Student: The target is an HPr family phosphocarrier protein from Paenibacillaceae, possibly just one domain, and the binder is an 87-residue minibinder.

Target sequence: MRVEKDIIVLRPDGLHARPAAELVKQMKQYESNIHIIYKDTKIDGKSIIQLMKLSVKQGEMLKVEIEGDDADEVAAAIERFLSSE

Starting binder: KKKKIKKEIKELLELIKRFEEKMEEYIEEAERNGGDPEDVLDERIMELMDEVEQDFDPNDPEIEEAFDKAIEKLVEKFEELLEEYAN

Modelled complex:
Amino acid sequence: MRVEKDIIVLRPDGLHARPAAELVKQMKQYESNIHIIYKDTKIDGKSIIQLMKLSVKQGEMLKVEIEGDDADEVAAAIERFLSSE
Amino acid sequence: KKKKIKKEIKELLELIKRFEEKMEEYIEEAERNGGDPEDVLDERIMELMDEVEQDFDPNDPEIEEAFDKAIEKLVEKFEELLEEYAN
Repeated sequence: MRVEKDIIVLRPDGLHARPAAELVKQMKQYESNIHIIYKDTKIDGKSIIQLMKLSVKQGEMLKVEIEGDDADEVAAAIERFLSSE
Repeated sequence: KKKKIKKEIKELLELIKRFEEKMEEYIEEAERNGGDPEDVLDERIMELMDEVEQDFDPNDPEIEEAFDKAIEKLVEKFEELLEEYAN
């Protein structure tokens, strides 16, 4: 099962150190392979180092590519996390 | 409360510095055990983040700013070490 989705980062704090760590902690609980694409950079969504290097700010768009049996659950979790008000 | 916050920032930076000093040790241990140094370092950073969450106030903007800057430099150090070991 494969899911691709574009998600806008609505979190006020964007995806810097602490939010990135929290997202990765959630992603590591799923079996799917997760890739995040930002400005032509593709990284492992389960790697906190790679995610922190993106330095994604509020209002920017990420593309997620998810492959696995729980891909729908992963996509929903990422969207909920990034769309937190 | 300003003095307490500055003391917390100092403690946070000392924690991160000790982690930075151990980074080469983590890489060497991973290679000795047949593991991937990047995976081991990633796991160790997640453990550091858990400790920071438990011990330091996440709602204080001065603490968060100091943490973000220190982590950015830590990640740069990671990249330098990984490149050094790859070459």

Where do they meet?

Tutor: The binder's second and third helices cover a hydrophobic target patch, including A17, A21, V24, I48, I49 and M52, bordered by basic R18, K25, K28 and K53. All structures and binding effects here are computed by a model, not measured.

Student: Binder E64, in helix 3, forms a salt bridge with target R18. What does E64R do?

Tutor: Predicted affinity falls sharply, and the model finds no reliable placement for the binder. The two arginines probably repel.

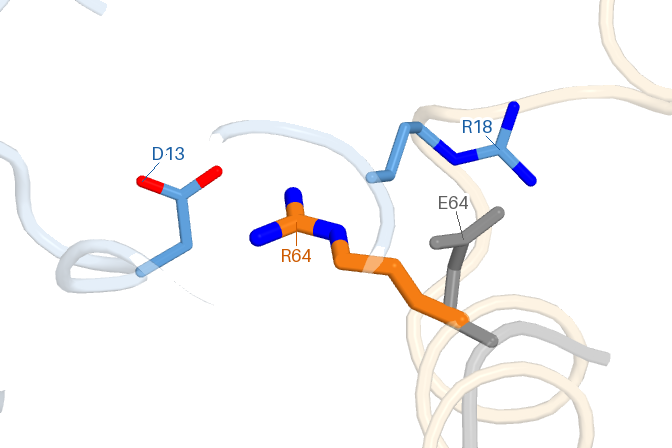
E64R near target D13 and R18, with the old side chain gray, the new one orange and target residues blue. The close-ups each come from a single predicted structure, whose polar contacts are dashed; only those that persist from model to model count as bonds in the text.

Student: Binder E53, in helix 2, lies near the like charge of target E22, while F78, in helix 3, touches target I49. What about E53D with F78M?

Tutor: The prediction hardly moves. D53 gains salt bridges to target R18 and K25 but remains near E22, and M78 still touches I49. The parent stays.

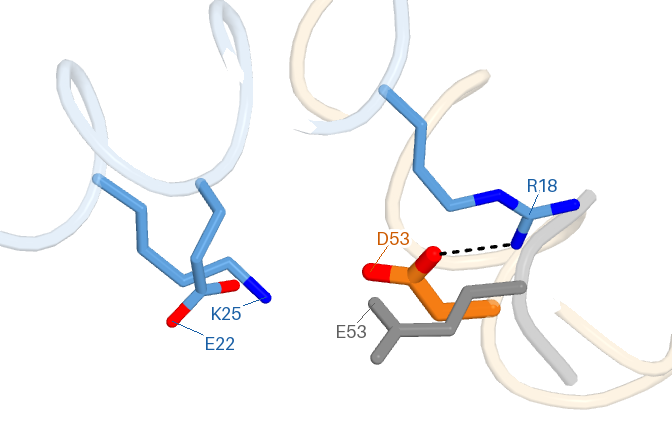
E53D with target R18, E22 and K25.

Student: Binder D42, in helix 2, pairs with target K28 and hydrogen-bonds to S47 and the backbone of I48 and I49. And D42E?

Tutor: It scores level with the parent and is not kept. Glutamate retains those hydrogen bonds and leans on target I49, perhaps offsetting the lost K28 bridge.

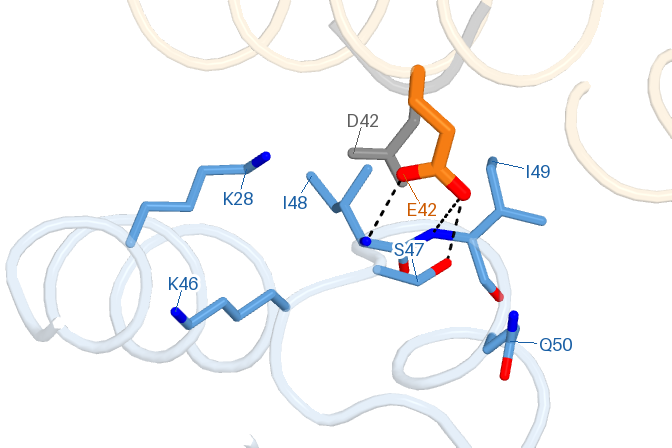
D42E with target K28 and K46 through Q50.

Student: Next are G35L, in a loop without steady target contact, and F67L, in helix 3, where phenylalanine rests on target A17.

Tutor: Predicted affinity increases, making this the parent. L67 touches both target A17 and R18, while L35 makes no lasting contact. Leucine may fit better at 67, but neither mutation is tested alone.

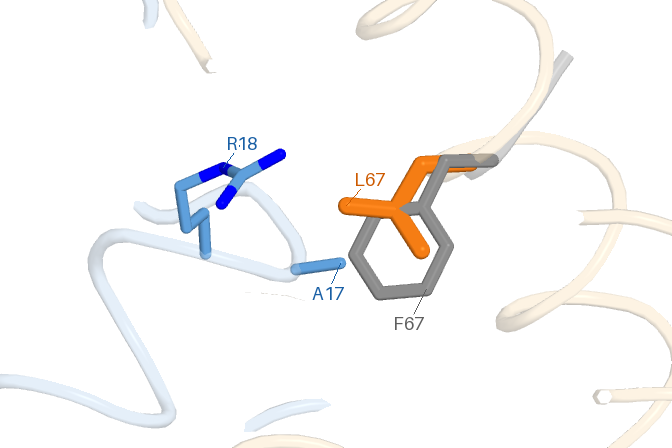
F67L with target A17 and R18.

Student: Binder D50, in helix 2, has a salt bridge to target K25. How does D50E fare?

Tutor: Predicted affinity is essentially unchanged, so the parent stays. E50 loses the bridge, suggesting that it contributes little.

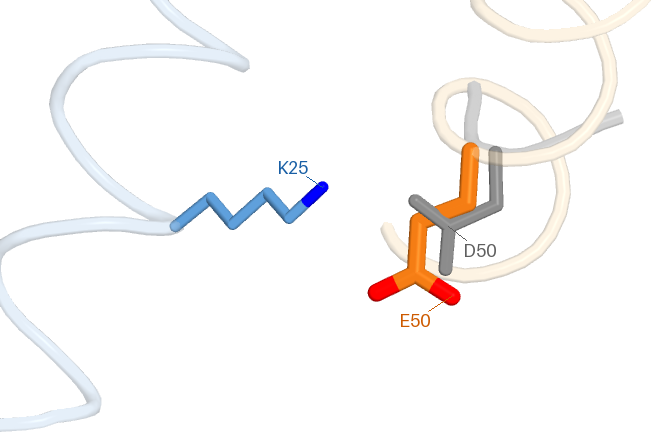
D50E with target K25.

Student: Binder E38, in helix 2, starts out hydrogen-bonded to target Q50, and E64 pairs with R18. What of E38R plus E64L?

Tutor: The mutant comes out behind in the prediction. It docks differently, with R38 against the like-charged target R18 and L64 grazing S47, I49 and Q50. Trading away both acids may suit this basic site poorly.

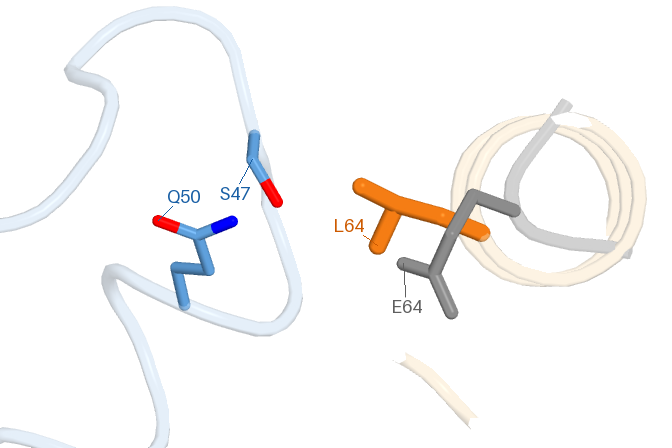
E64L with target S47 and Q50, the old binder overlaid on the new pose.

Student: Suppose D50E comes with E79N. D50 pairs with target K25, and E79, in helix 3, with target K53.

Tutor: The model rates it about equal, and the parent remains. Both bridges vanish, though N79 still lies against K53. Neither seems essential, perhaps because water competes for exposed charges.

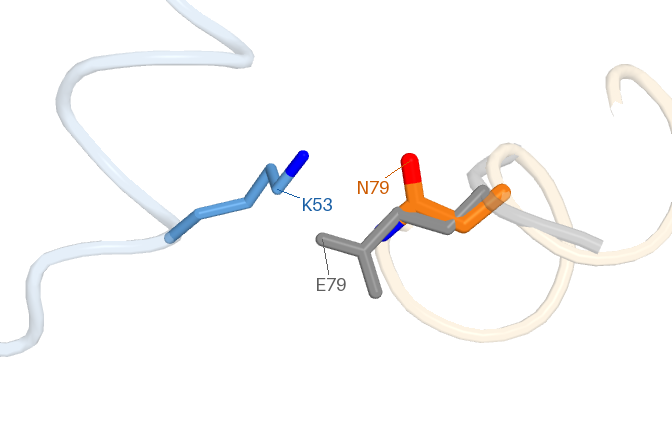
E79N with target K53.

Student: Binder E72, in helix 3, has no consistent target contact. What happens with E72K?

Tutor: It is predicted to stabilize the complex and becomes the parent. K72 lies against target M52, plausibly using its long hydrocarbon stem. Binder M46 gains target A21 and V75 gains I49, although D42 loses its hydrogen bonds to S47 and I49.

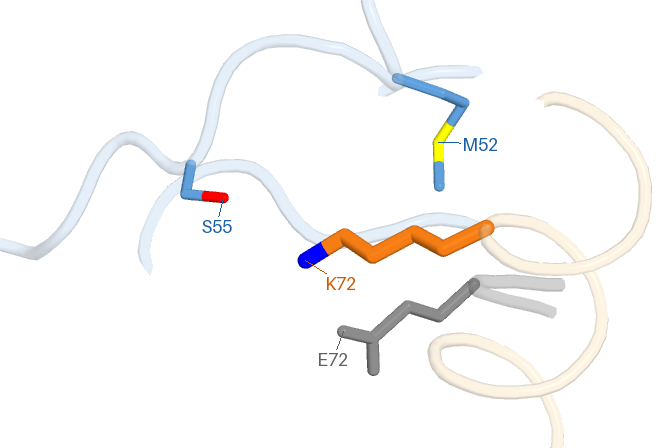
E72K with target M52 and S55.

Student: D42 now holds target K28 and the I48 backbone, and E79 still pairs with K53. What about D42E with E79T?

Tutor: Predicted affinity decreases. E42 trades K28 for target S47 and I49, T79 only brushes K53, and binder K72 leaves target M52. Those losses may add up, though the two mutations cannot be separated.

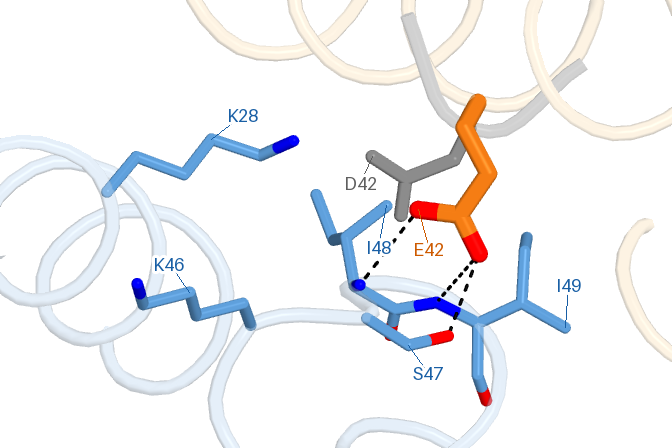
D42E with target K28 and K46 through I49.

Student: Binder P58, in the loop between helices 2 and 3, rests against target R18. And P58L?

Tutor: It scores below the parent. Leucine still touches R18, but binder L67 loses that contact and E53 loses a salt bridge there. Proline's rigidity may organize this corner.

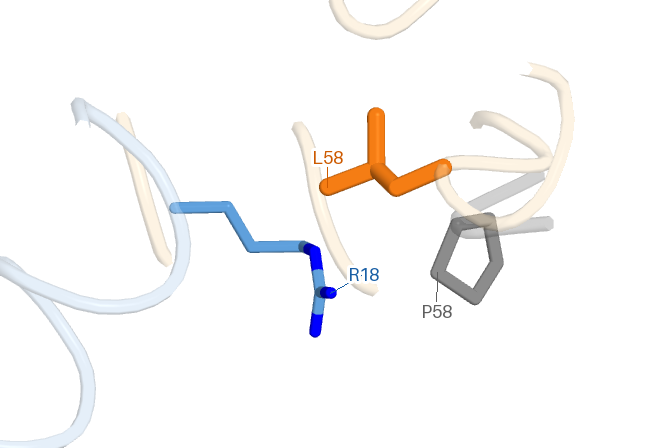
P58L with target R18.

Student: Consider K1S with D68N. Binder K1 has no stable target contact; D68, in helix 3, touches target H16 and hydrogen-bonds to the A17 backbone.

Tutor: Predicted affinity rises, and both mutations carry forward. N68 keeps the same contacts and S1 adds none, so the contacts don't explain the gain or show which mutation matters.

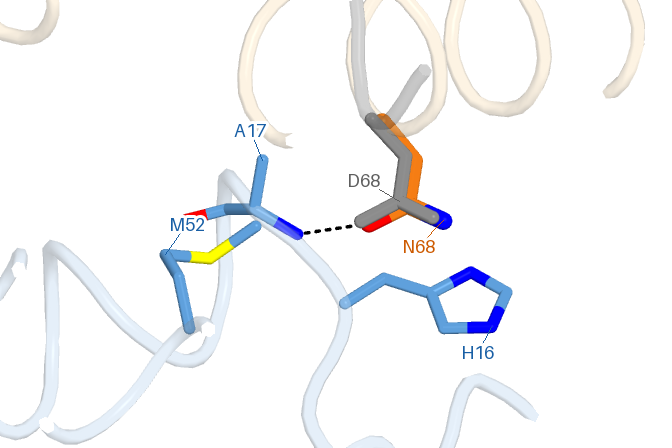
D68N with target H16, A17 and M52.

Student: Binder L41, in helix 2, grazes target I49, and D42 holds K28 and the I48 backbone. What do L41M and D42L do?

Tutor: They are predicted to destabilize the complex. The binder shifts: L42 meets target A21, K25, K28 and I48, M41 has no steady partner, and binder I45 leaves I48 and I49. Losing aspartate's polar bonds may let helix 2 slide.

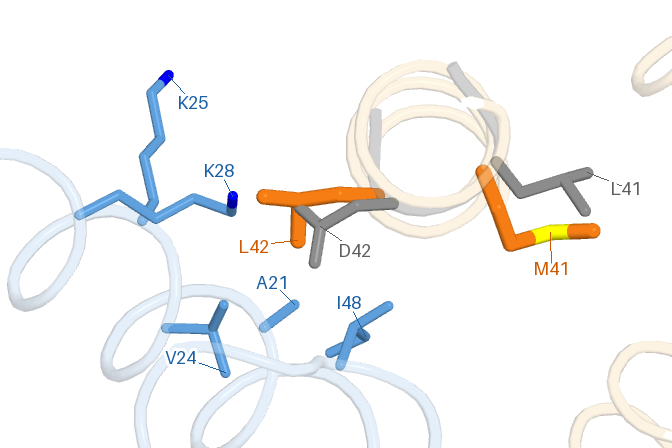
D42L and L41M with target A21, V24, K25, K28 and I48, the old binder overlaid on the new pose.

Student: In helix 3, I63 lacks regular target contact and E64 pairs with target R18. How about I63V with E64T?

Tutor: This pair falls behind in the prediction. V63 skims R18 and T64 disengages. The lost bridge could matter, but so could two beta-branched residues, which generally suit helices poorly.

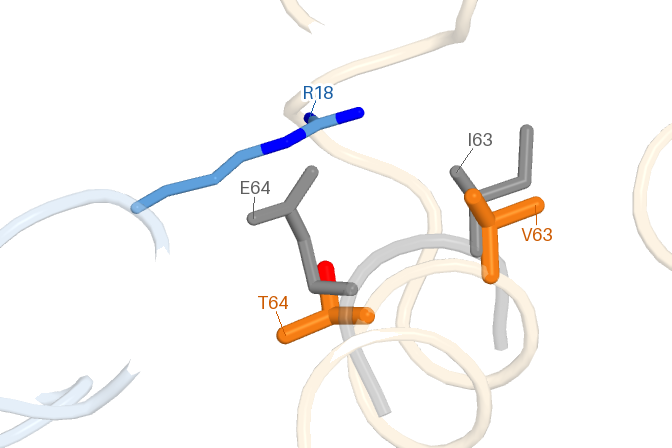
E64T and I63V with target R18.

Student: What if D42E and E64D keep both charges, where the parent pairs with target K28 and R18?

Tutor: Predicted affinity falls. D64 keeps the R18 bridge but no longer nestles against that side chain, and E42 exchanges K28 for target S47 and I49. Length may matter alongside charge.

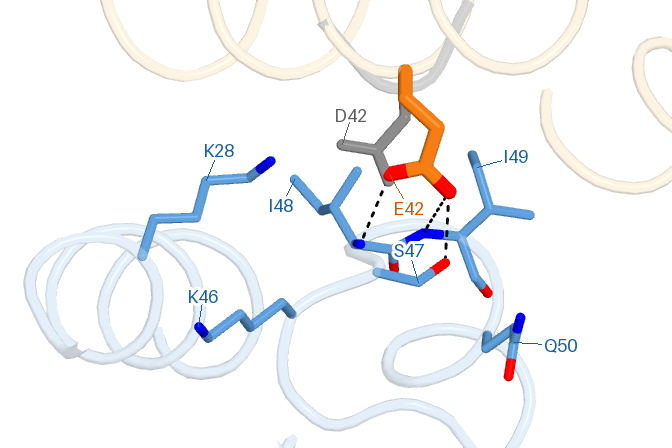
D42E with target K28 and K46 through Q50.

Student: And D42W, replacing the aspartate that links target K28 and the I48 backbone?

Tutor: It scores far below the parent. W42 touches target A21, K25 and I48, but the binder shifts, pulling its I45 off target I48 and I49 and its M46 off V24. As with leucine, a large uncharged residue seems to displace the helix.

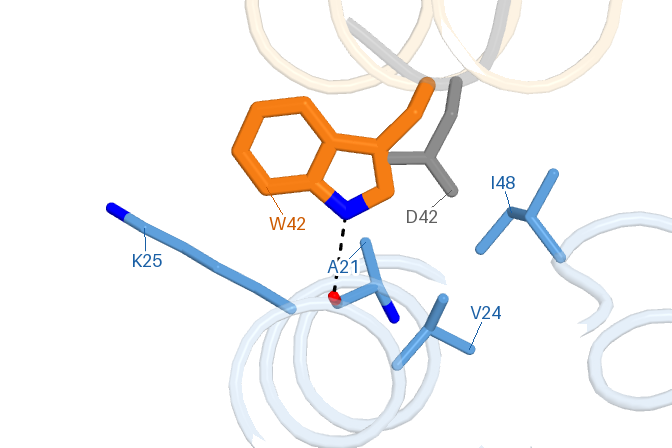
D42W with target A21, V24, K25 and I48, the old binder overlaid on the new pose.

Student: Binder F56, in a loop, hydrogen-bonds through its backbone to target R18. What about F56I with D42E, at the K28 contact?

Tutor: Predicted affinity decreases. I56 loses that bond and only skims R18, while E42 again swaps K28 for S47 and I49. The loop may be reshaped, though either mutation could be responsible.

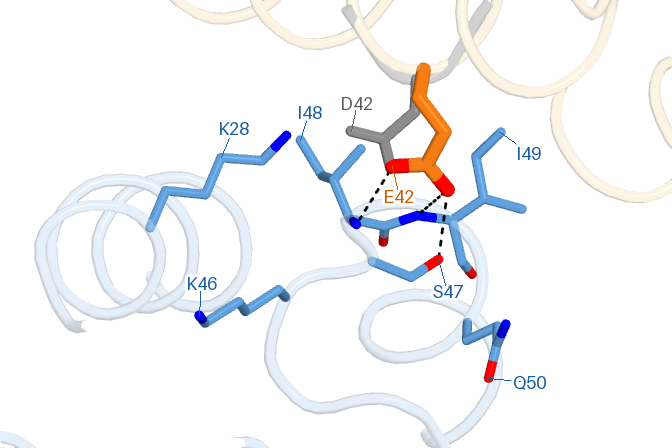
D42E beside target K28 and K46 through Q50.

Student: Take D42E with E64K, again changing the partners of target K28 and R18.

Tutor: The mutant comes out far behind in the prediction. E42 keeps the K28 bridge, but K64 has no steady contact and binder F56 loses its bond to R18. Together with E64R, this points to charge repulsion.

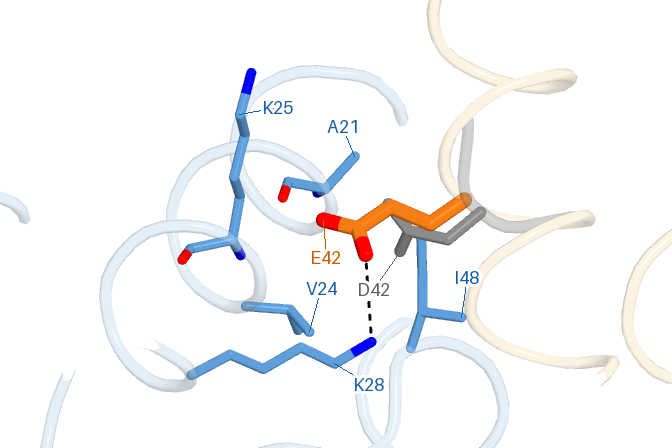
D42E with target A21, V24, K25, K28 and I48, the old binder overlaid on the new pose.

Student: Binder E53 now just brushes target R18. What does E53S do?

Tutor: It scores below the parent. Serine also brushes R18, and binder V75 loses target M52. Local contacts explain little; an acid may help near target R18 and K25, consistent with the earlier tolerance of aspartate.

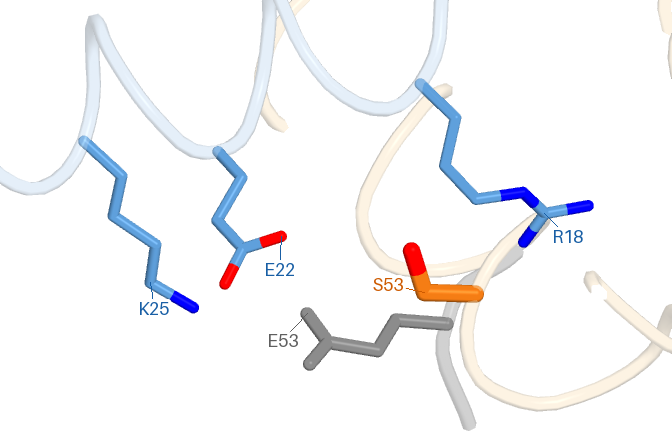
E53S with target R18, E22 and K25.

Student: And E64A, removing the side chain that pairs with target R18?

Tutor: Predicted affinity holds about steady, and the parent stays. A64 makes no lasting contact, while binder L41 gains target I49 and D42 gains S47. The bridge thus appears dispensable, so its loss alone is unlikely to explain the other outcomes at 64.

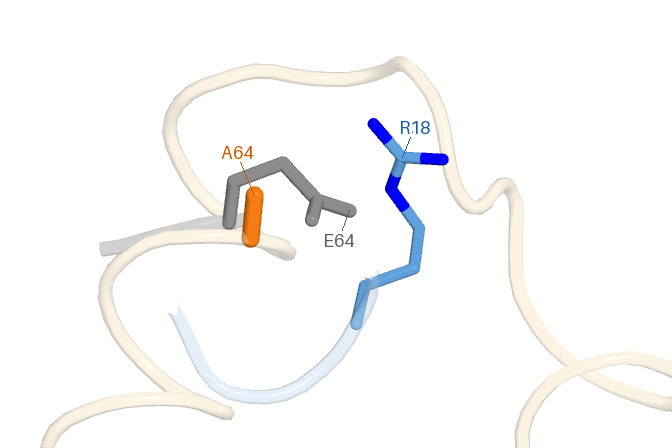
E64A with target R18.

Student: Which design is best overall?

Tutor: The one carrying K1S, G35L, F67L, D68N and E72K. It scores far above the start, with a confidently predicted interface.

Final binder: SKKKIKKEIKELLELIKRFEEKMEEYIEEAERNGLDPEDVLDERIMELMDEVEQDFDPNDPEIEEALNKAIKKLVEKFEELLEEYAN

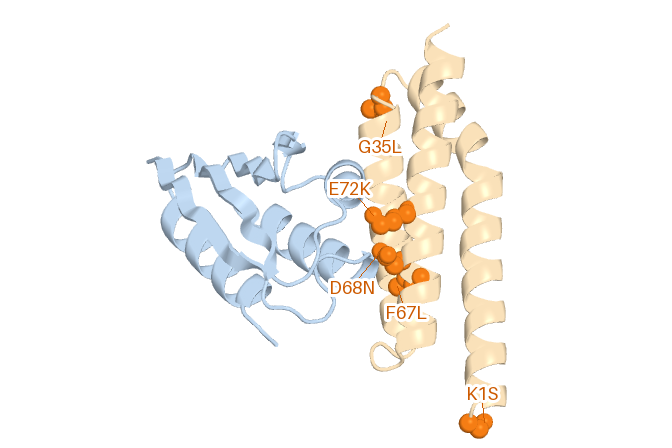
The final complex, target pale blue and binder pale orange, with side chains that differ from the start as orange spheres.

Student: So what does this target want?

Tutor: The predictions favor a hydrophobic center, with binder I45, M46, M49, I71, V75 and F78 covering target A17, A21, V24, I48, I49 and M52. They favor lysine at binder 72, which in the final model lies along target M52 and hydrogen-bonds to its backbone and to S55. Binder 42 suits aspartate, facing target K28 and the I48 backbone; glutamate is neutral at best.

Near target R18, the predictions favor keeping binder P58, an acid at 53 and probably F56. Binder L67 and N68 belong to the best design, though each arrives with another mutation. The salt bridges from binder 50, 64 and 79 look optional. Avoid positive charge at 64 and bulky hydrophobic residues at 42.